# Reshaping a minibinder against DnaA

The starting design was a 91-residue helical minibinder that laid two helices against the chromosomal replication initiator protein DnaA of *Paramagnetospirillum marisnigri*. No experiment backs the structures or binding outcomes described here; all are predictions.

Target sequence: MPYVRARWSAMLVLRQVGGLALVRIAMLLRRRDHTTILNGIRRAEVHMRADPDYRDAVERVRQVALAAKFGRQP

Starting binder sequence: SKSKKEKEAEEALEEAKNLQKLLKEVKKDKKKGKKKKDIEEDKEDIRLGLDVGNAIVLLIKEDGDDALADAIEAMEDALDDAEDEFDEIFS

Co-folded model of the target and the binder:
Amino acid sequence: MPYVRARWSAMLVLRQVGGLALVRIAMLLRRRDHTTILNGIRRAEVHMRADPDYRDAVERVRQVALAAKFGRQP
Amino acid sequence: SKSKKEKEAEEALEEAKNLQKLLKEVKKDKKKGKKKKDIEEDKEDIRLGLDVGNAIVLLIKEDGDDALADAIEAMEDALDDAEDEFDEIFS
């Protein structure tokens, strides 16, 4: 997938799994403005509803983040 | 003039390199006696950033775009360097 769409999935997962404030996500992703993060999350949510392949890709990123943050989950 | 894909690859590489840059700042802050709670927060956030970053590289690789192969390798190398720095600081 294009990097822009992959970056949107990262923003969403950092927010949902990490619970990070938008400014912290912006810092991690080298973005100057936290509104870019908010827009990216909204874009990810829209594309997940419209594109099953994207939804499955975002879910794979979420599972990696969950496994890393919480260890193995039964 | 660079293509859209080349500009995105350059941006992606700089974003991957940013994690090691943040870790170097955490290392300096730790030496300066920054509060342990703040250091631990930075550690957890960067750890998650690394994990998500590695997952994102896998998504980009799945498209199999040969034009991005060098950029993907550079991103993987940048994330590996950040992993090594993380382990140096916190292991």
């Amino acid at each position: 997938m294009p990097y822009v769409r992959a970056r949107w999935s990262a923003m969403l997962v950092l927010r949902q799994v990490g619970g990070l404030a938008l400014v912290r996500i912006a810092m991690l992703l080298r973005r100057r403005d936290h509104t870019t993060i908010l827009n990216g999350i909204r874009r990810a949510e829209v594309h997940m509803r419209a594109d099953p392949d994207y939804r499955d890709a975002v879910e794979r990123v979420r599972q990696v983040a969950l496994a890393a943050k919480f260890g193995r989950q039964p | 003039s660079k293509s859209k894909k080349e500009k995105e690859a350059e941006e992606a590489l700089e974003e991957a390199k940013n994690l090691q840059k943040l870790l170097k700042e955490v290392k300096k802050d730790k030496k300066k006696g920054k509060k342990k709670k703040d250091i631990e927060e930075d550690k957890e956030d960067i750890r998650l950033g690394l994990d998500v970053g590695n997952a994102i590289v896998l998504l980009i690789k799945e498209d199999g775009d040969d034009a991005l192969a060098d950029a993907i390798e550079a991103m993987e190398d940048a994330l590996d360097d950040a992993e090594d720095e993380f382990d140096e600081i916190f292991s």

The binder's first helix presented acidic side chains to target Arg7 and Arg31. Its second helix set Leu48, Val52, Ala55, Ile56 and Leu59 against a nonpolar patch around target Ala10, Leu14 and Val61, flanked by salt bridges to target Arg24 and Arg60. Every replacement was made in the binder, on the current lead.

## Round 1: isoleucine 56 to asparagine

Ile56, which rested against target Ala6, Ala10 and Val61, became asparagine. The predicted outcome for binding was a steep decline. Asn56 hydrogen-bonded to target Ser9 and the Ala6 backbone but left Ala10 and Val61. Those bonds probably could not repay the cost of burying an amide in a greasy patch.

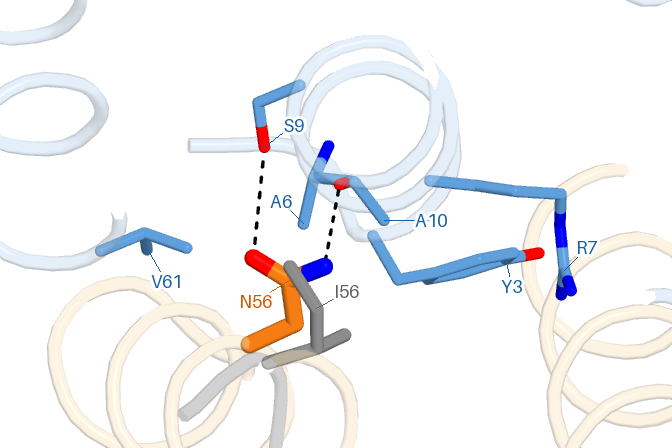
Isoleucine 56 (gray) to asparagine (orange), with target residues including Ala6, Ser9, Ala10 and Val61 in blue. The close-ups each come from a single predicted structure, whose polar contacts are dashed; the text counts only contacts that most of the models share.

## Round 2: aspartate 51 to isoleucine, valine 52 to isoleucine

Isoleucines replaced Asp51, which touched target Ala68, and Val52, which touched target Ala10 and Leu14. The variant was dropped, being predicted to bind far worse. It could not be placed reliably on the target, so no contacts explained the loss or singled out either replacement.

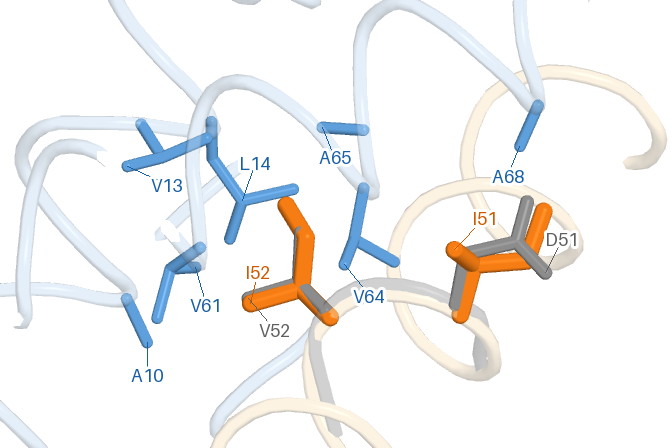
Aspartate 51 and valine 52 to isoleucine, with target Ala10, Leu14 and Ala68.

## Round 3: asparagine 18 to glutamate, alanine 69 to aspartate

Asn18 hydrogen-bonded to the backbone of target Met27 and Leu28 and touched Arg30; Ala69 had no lasting target contact. In summary, making both acidic was a large predicted setback. Glu18 kept only Arg30, and Asp69 found no partner. Glutamate's inability to donate hydrogen bonds may have mattered, although position 69 could also have contributed.

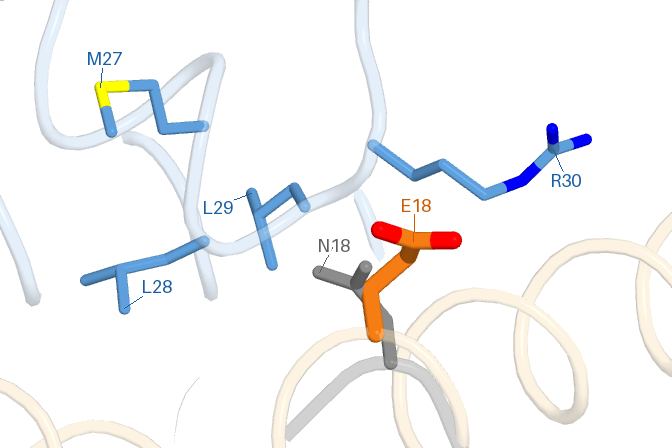
Asparagine 18 to glutamate, with target Met27, Leu28 and Arg30.

## Round 4: glutamate 15 to aspartate

Glu15 hydrogen-bonded to target Tyr3 and formed salt bridges with Arg7 and Arg31. When binding was modelled with aspartate there, the result was a gain over the starting design. Asp15 kept those partners, and both it and binder Glu11 now paired with target Arg30. The shorter acid apparently fitted the arginine cluster better. This became the current lead.

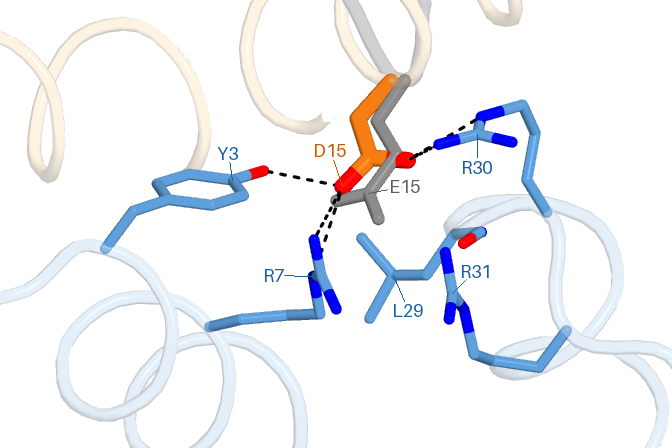
Glutamate 15 to aspartate, with target Tyr3, Arg7, Arg30 and Arg31.

## Round 5: alanine 12 to valine, isoleucine 60 to leucine

Ala12 and Ile60 both leaned on target Tyr3. The variant with valine and leucine was classed as lowering predicted affinity. Leu60 still met Tyr3, but Val12 shifted to target Ala6, and binder Glu11 lost its Arg30 bridge. Added bulk may have nudged the first helix, though neither replacement was tested alone.

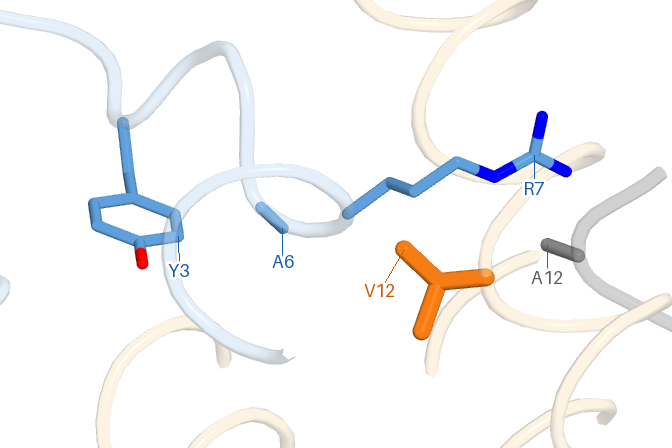
Alanine 12 to valine, with target Tyr3, Ala6 and Arg7.

## Round 6: glutamate 8 to aspartate, isoleucine 60 to phenylalanine

Glu8 touched target Pro2 and hydrogen-bonded to the backbone of Tyr3, a residue Ile60 also met. With aspartate and phenylalanine in their places, the modelled grip tightened. Asp8 hydrogen-bonded to the target backbone from Val4 to Ala6, and Phe60 met Ala6. Binder Glu14 gained a salt bridge to target Arg7, while Glu11 lost its bridges. The benefit may have come from this broader resettling. Both replacements were carried forward.

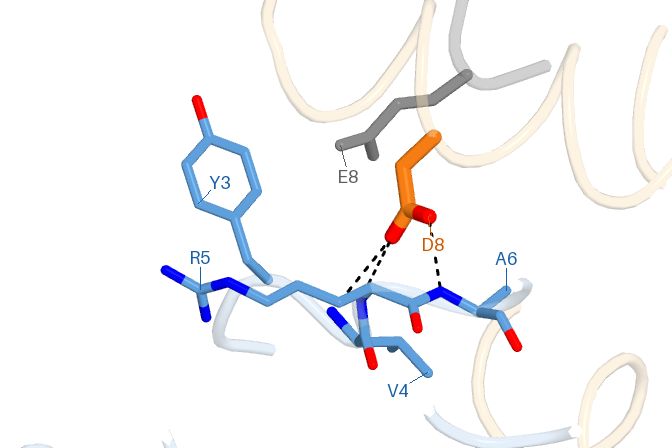
Glutamate 8 to aspartate, with the old binder overlaid on the new pose beside target Val4, Arg5 and Ala6.

## Round 7: aspartate 8 to glycine, glutamate 11 to aspartate

Glycine replaced Asp8, which held the target backbone from Val4 to Ala6, and aspartate replaced Glu11, which touched target Arg7 and shared a backbone hydrogen bond with it. The computed outcome was improved binding. Gly8 only grazed the target, while Asp11 added a salt bridge to Arg7. That bridge, or the room freed at position 8, could explain the gain. Both joined the current lead.

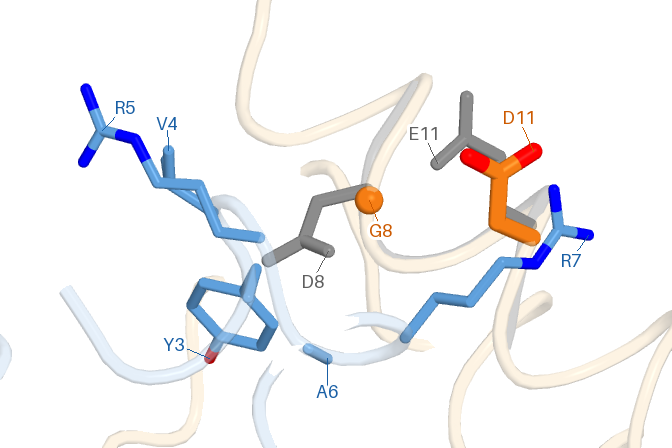
Aspartate 8 to glycine and glutamate 11 to aspartate, with target Tyr3, Ala6 and Arg7.

## Round 8: aspartate 51 to phenylalanine

In the current lead, Asp51 touched target Ala68 and formed a salt bridge with Arg72. The phenylalanine variant was discarded, with far weaker binding predicted. The ring still reached Ala68 but lost the bridge, suggesting that charge mattered more here than nonpolar surface.

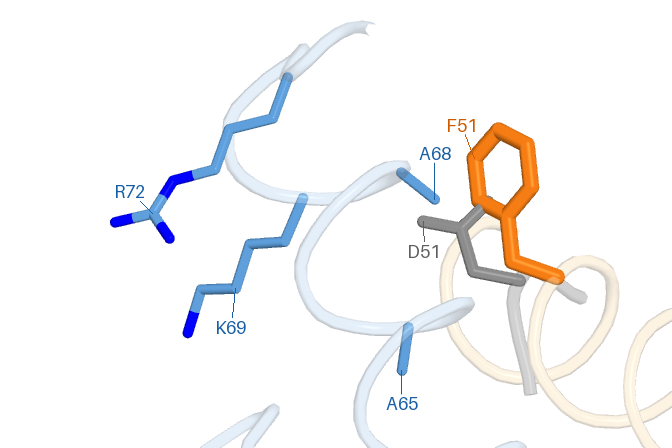
Aspartate 51 to phenylalanine, with target Ala68 and Arg72.

## Round 9: glutamate 14 to aspartate, aspartate 51 to serine

Glu14 paired with target Arg7, and Asp51 with target Arg72. Changing them to aspartate and serine amounted to a major predicted setback. Both new side chains merely brushed the target, and both bridges vanished. Asp14 was probably too short and Ser51 lacked the charge, but their effects could not be separated.

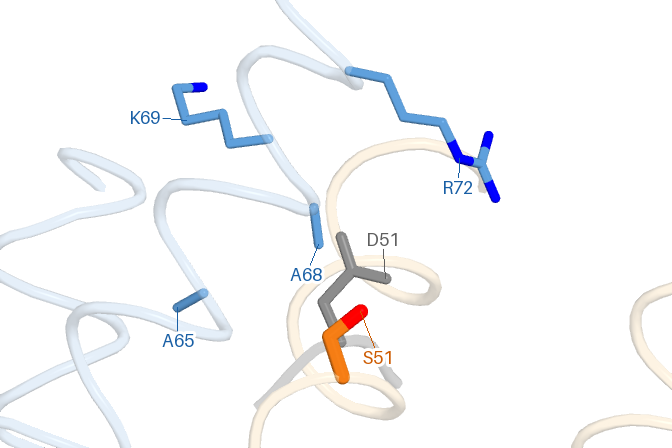
Aspartate 51 to serine, with target Ala68 and Arg72.

## Round 10: leucine 19 to valine, glycine 49 to glutamate

Leu19 lay against target Leu28, while Gly49 skimmed target Leu14 and Leu28. Binding computed for the valine and glutamate variant showed a loss relative to the current lead. Val19 fell out of steady contact, and Glu49 met Leu28. Offering that leucine a charged neighbor in place of a nonpolar one was probably a poor trade.

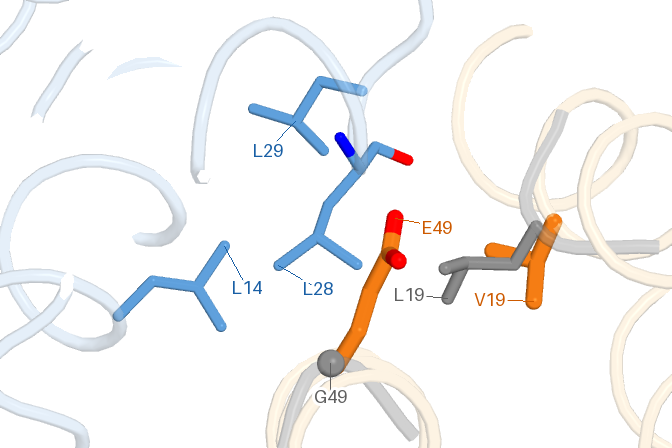
Leucine 19 to valine and glycine 49 to glutamate, with target Leu14, Leu28 and Leu29.

## Round 11: aspartate 11 to glutamate, phenylalanine 60 to isoleucine

Asp11 paired with target Arg7, and Phe60 now nestled among target Pro2, Tyr3 and Ala6. Restoring both starting residues was rated as sharply lowering predicted affinity. Glu11 touched Arg7 without a salt bridge, and Ile60 kept only Tyr3. The short acid, the broad ring or both had probably been contributing.

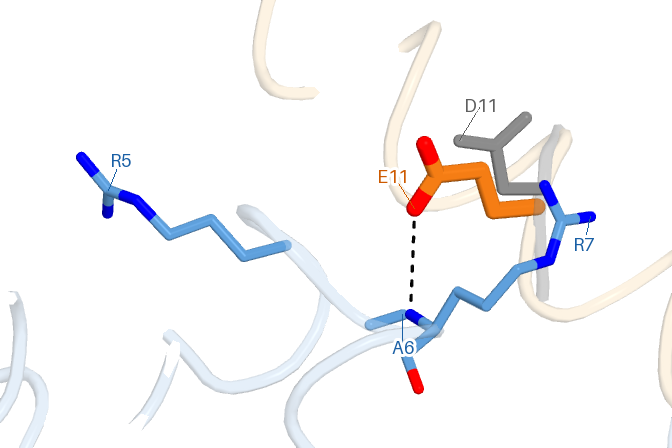
Aspartate 11 to glutamate, with target Arg5, Ala6 and Arg7.

## Round 12: glutamate 41 to phenylalanine

Glu41 lay along target Arg24 in a salt bridge. With phenylalanine there, the predicted grip loosened greatly. The ring turned to target Met27 and Leu28, while binder Leu22 and Leu19 lost their respective contacts with them. It apparently sacrificed a charge pair and disturbed existing packing.

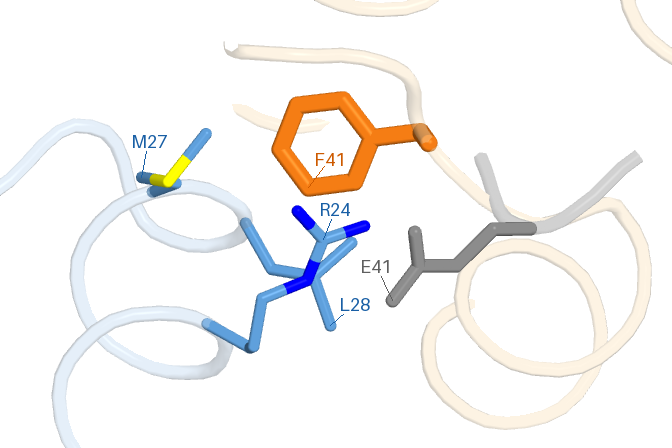
Glutamate 41 to phenylalanine, with the old binder overlaid on the new pose beside target Arg24, Met27 and Leu28.

## Round 13: aspartate 51 to alanine

Asp51, the partner of target Ala68 and Arg72, was trimmed to alanine. The outcome was a large decline in predicted binding. Ala51 scarcely reached target Val64 and Ala68. Since small and large neutral residues both fared badly, the missing charge seemed a likelier cause than size.

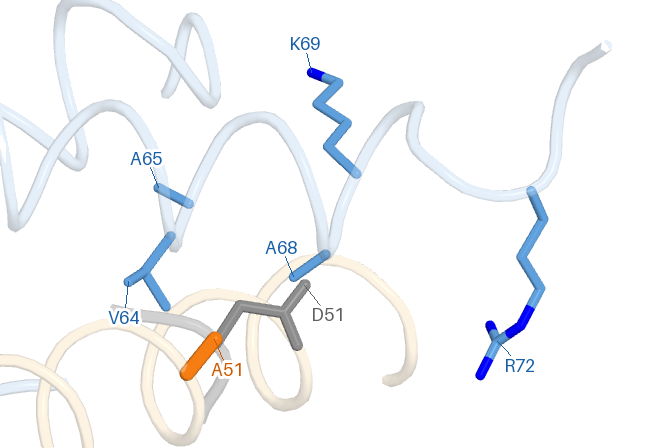
Aspartate 51 to alanine, with target Val64, Ala68 and Arg72.

## Round 14: aspartate 45 to leucine, aspartate 63 to glycine

Asp45 touched target Leu20 and paired with Arg24; Asp63 touched target Pro2 and hydrogen-bonded to Tyr3. The leucine and glycine variant was set aside, as it was expected to bind far worse. Leu45 spread onto target Met27 and Leu28, and Gly63 hardly met Tyr3. Extra nonpolar contact apparently could not offset the lost salt bridge and hydrogen bond.

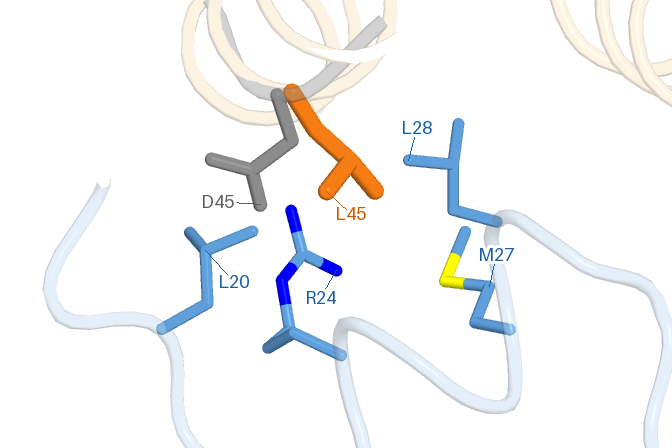
Aspartate 45 to leucine, with target Leu20, Arg24, Met27 and Leu28.

## Round 15: asparagine 18 to glutamate, aspartate 63 to serine

Asn18 rested on target Arg30, and Asp63 engaged target Pro2 and Tyr3. Overall, glutamate and serine brought a severe predicted setback. Glu18 gained a salt bridge to Arg30, but Ser63 lost Pro2 and the Tyr3 hydrogen bond, and binder Leu59 and Phe60 also left Pro2. That loosening may have been responsible, although Glu18 had also featured in round 3's loss.

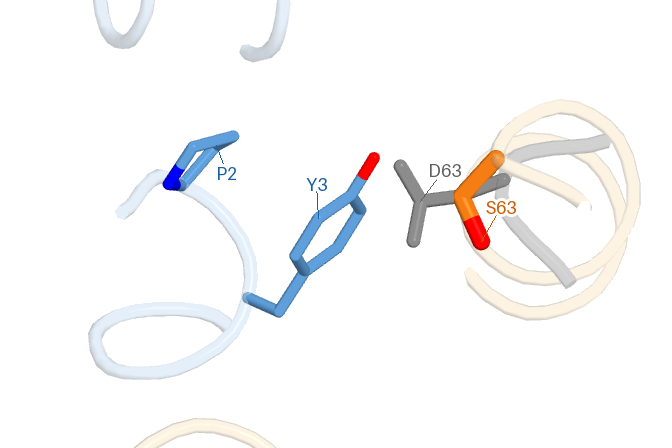
Aspartate 63 to serine, with target Pro2 and Tyr3.

## Round 16: leucine 59 to tryptophan, aspartate 63 to tyrosine

Leu59 touched target Pro2, Ala57 and Arg60, while Asp63 held target Pro2 and Tyr3. Modelled binding with both aromatic residues fell far below that of the current lead. Trp59 reached target Met1, Ala6, Tyr54, Ala57 and Val61, and Tyr63 hydrogen-bonded to the Met1 backbone. Neither held Pro2 or Tyr3, so the rings may have displaced the target's N-terminal segment.

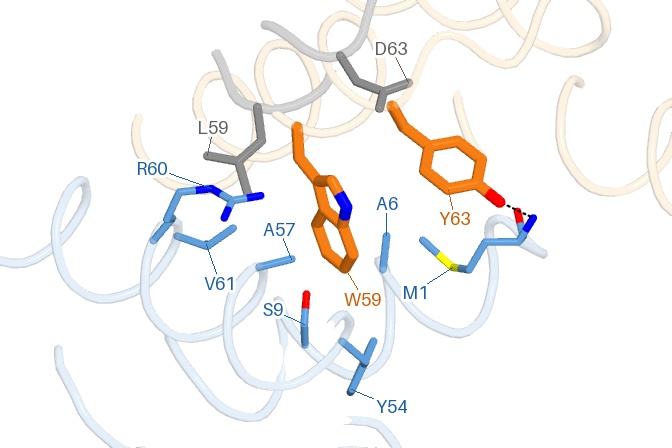
Leucine 59 to tryptophan and aspartate 63 to tyrosine, with target Met1, Tyr54, Ala57 and Val61.

## The resulting design

The best design came from round 7 and was predicted to bind far better than the start. It carried glutamate 8 to glycine, glutamate 11 to aspartate, glutamate 15 to aspartate and isoleucine 60 to phenylalanine.

Final binder sequence: SKSKKEKGAEDALEDAKNLQKLLKEVKKDKKKGKKKKDIEEDKEDIRLGLDVGNAIVLLFKEDGDDALADAIEAMEDALDDAEDEFDEIFS

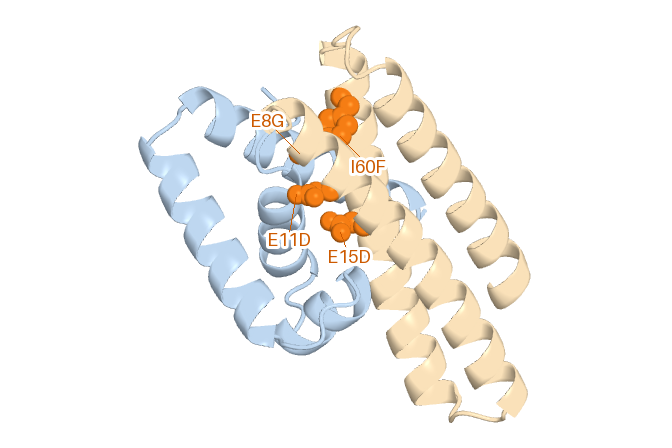
The final complex, with the target pale blue, the binder pale orange and side chains that differ from the start as orange spheres.

## What this target wants from a binder

The predictions favored a nonpolar center bordered by acids facing the target's arginines. Binder Leu48, Val52, Ala55 and Ile56 covered the patch around target Ala10, Leu14 and Val61, while binder Leu19 and Leu22 covered target Leu28. Acids at binder positions 41, 42 and 45 met Arg24, and Asp51 met Arg72. Near target Arg7, the favored combination was aspartate at 11 and 15 with glutamate at 14, though only Asp15 was tested alone. Binder Phe60 and Asp63 held target Pro2 and Tyr3, and position 8 needed no side chain.

The predictions disfavored variants that neutralized the acids at 41, 45, 51 or 63, put polar groups at 49 or 56, or placed glutamate at 18, although several of these came only in pairs. Bulky residues that found new contacts at the expense of established ones were best avoided.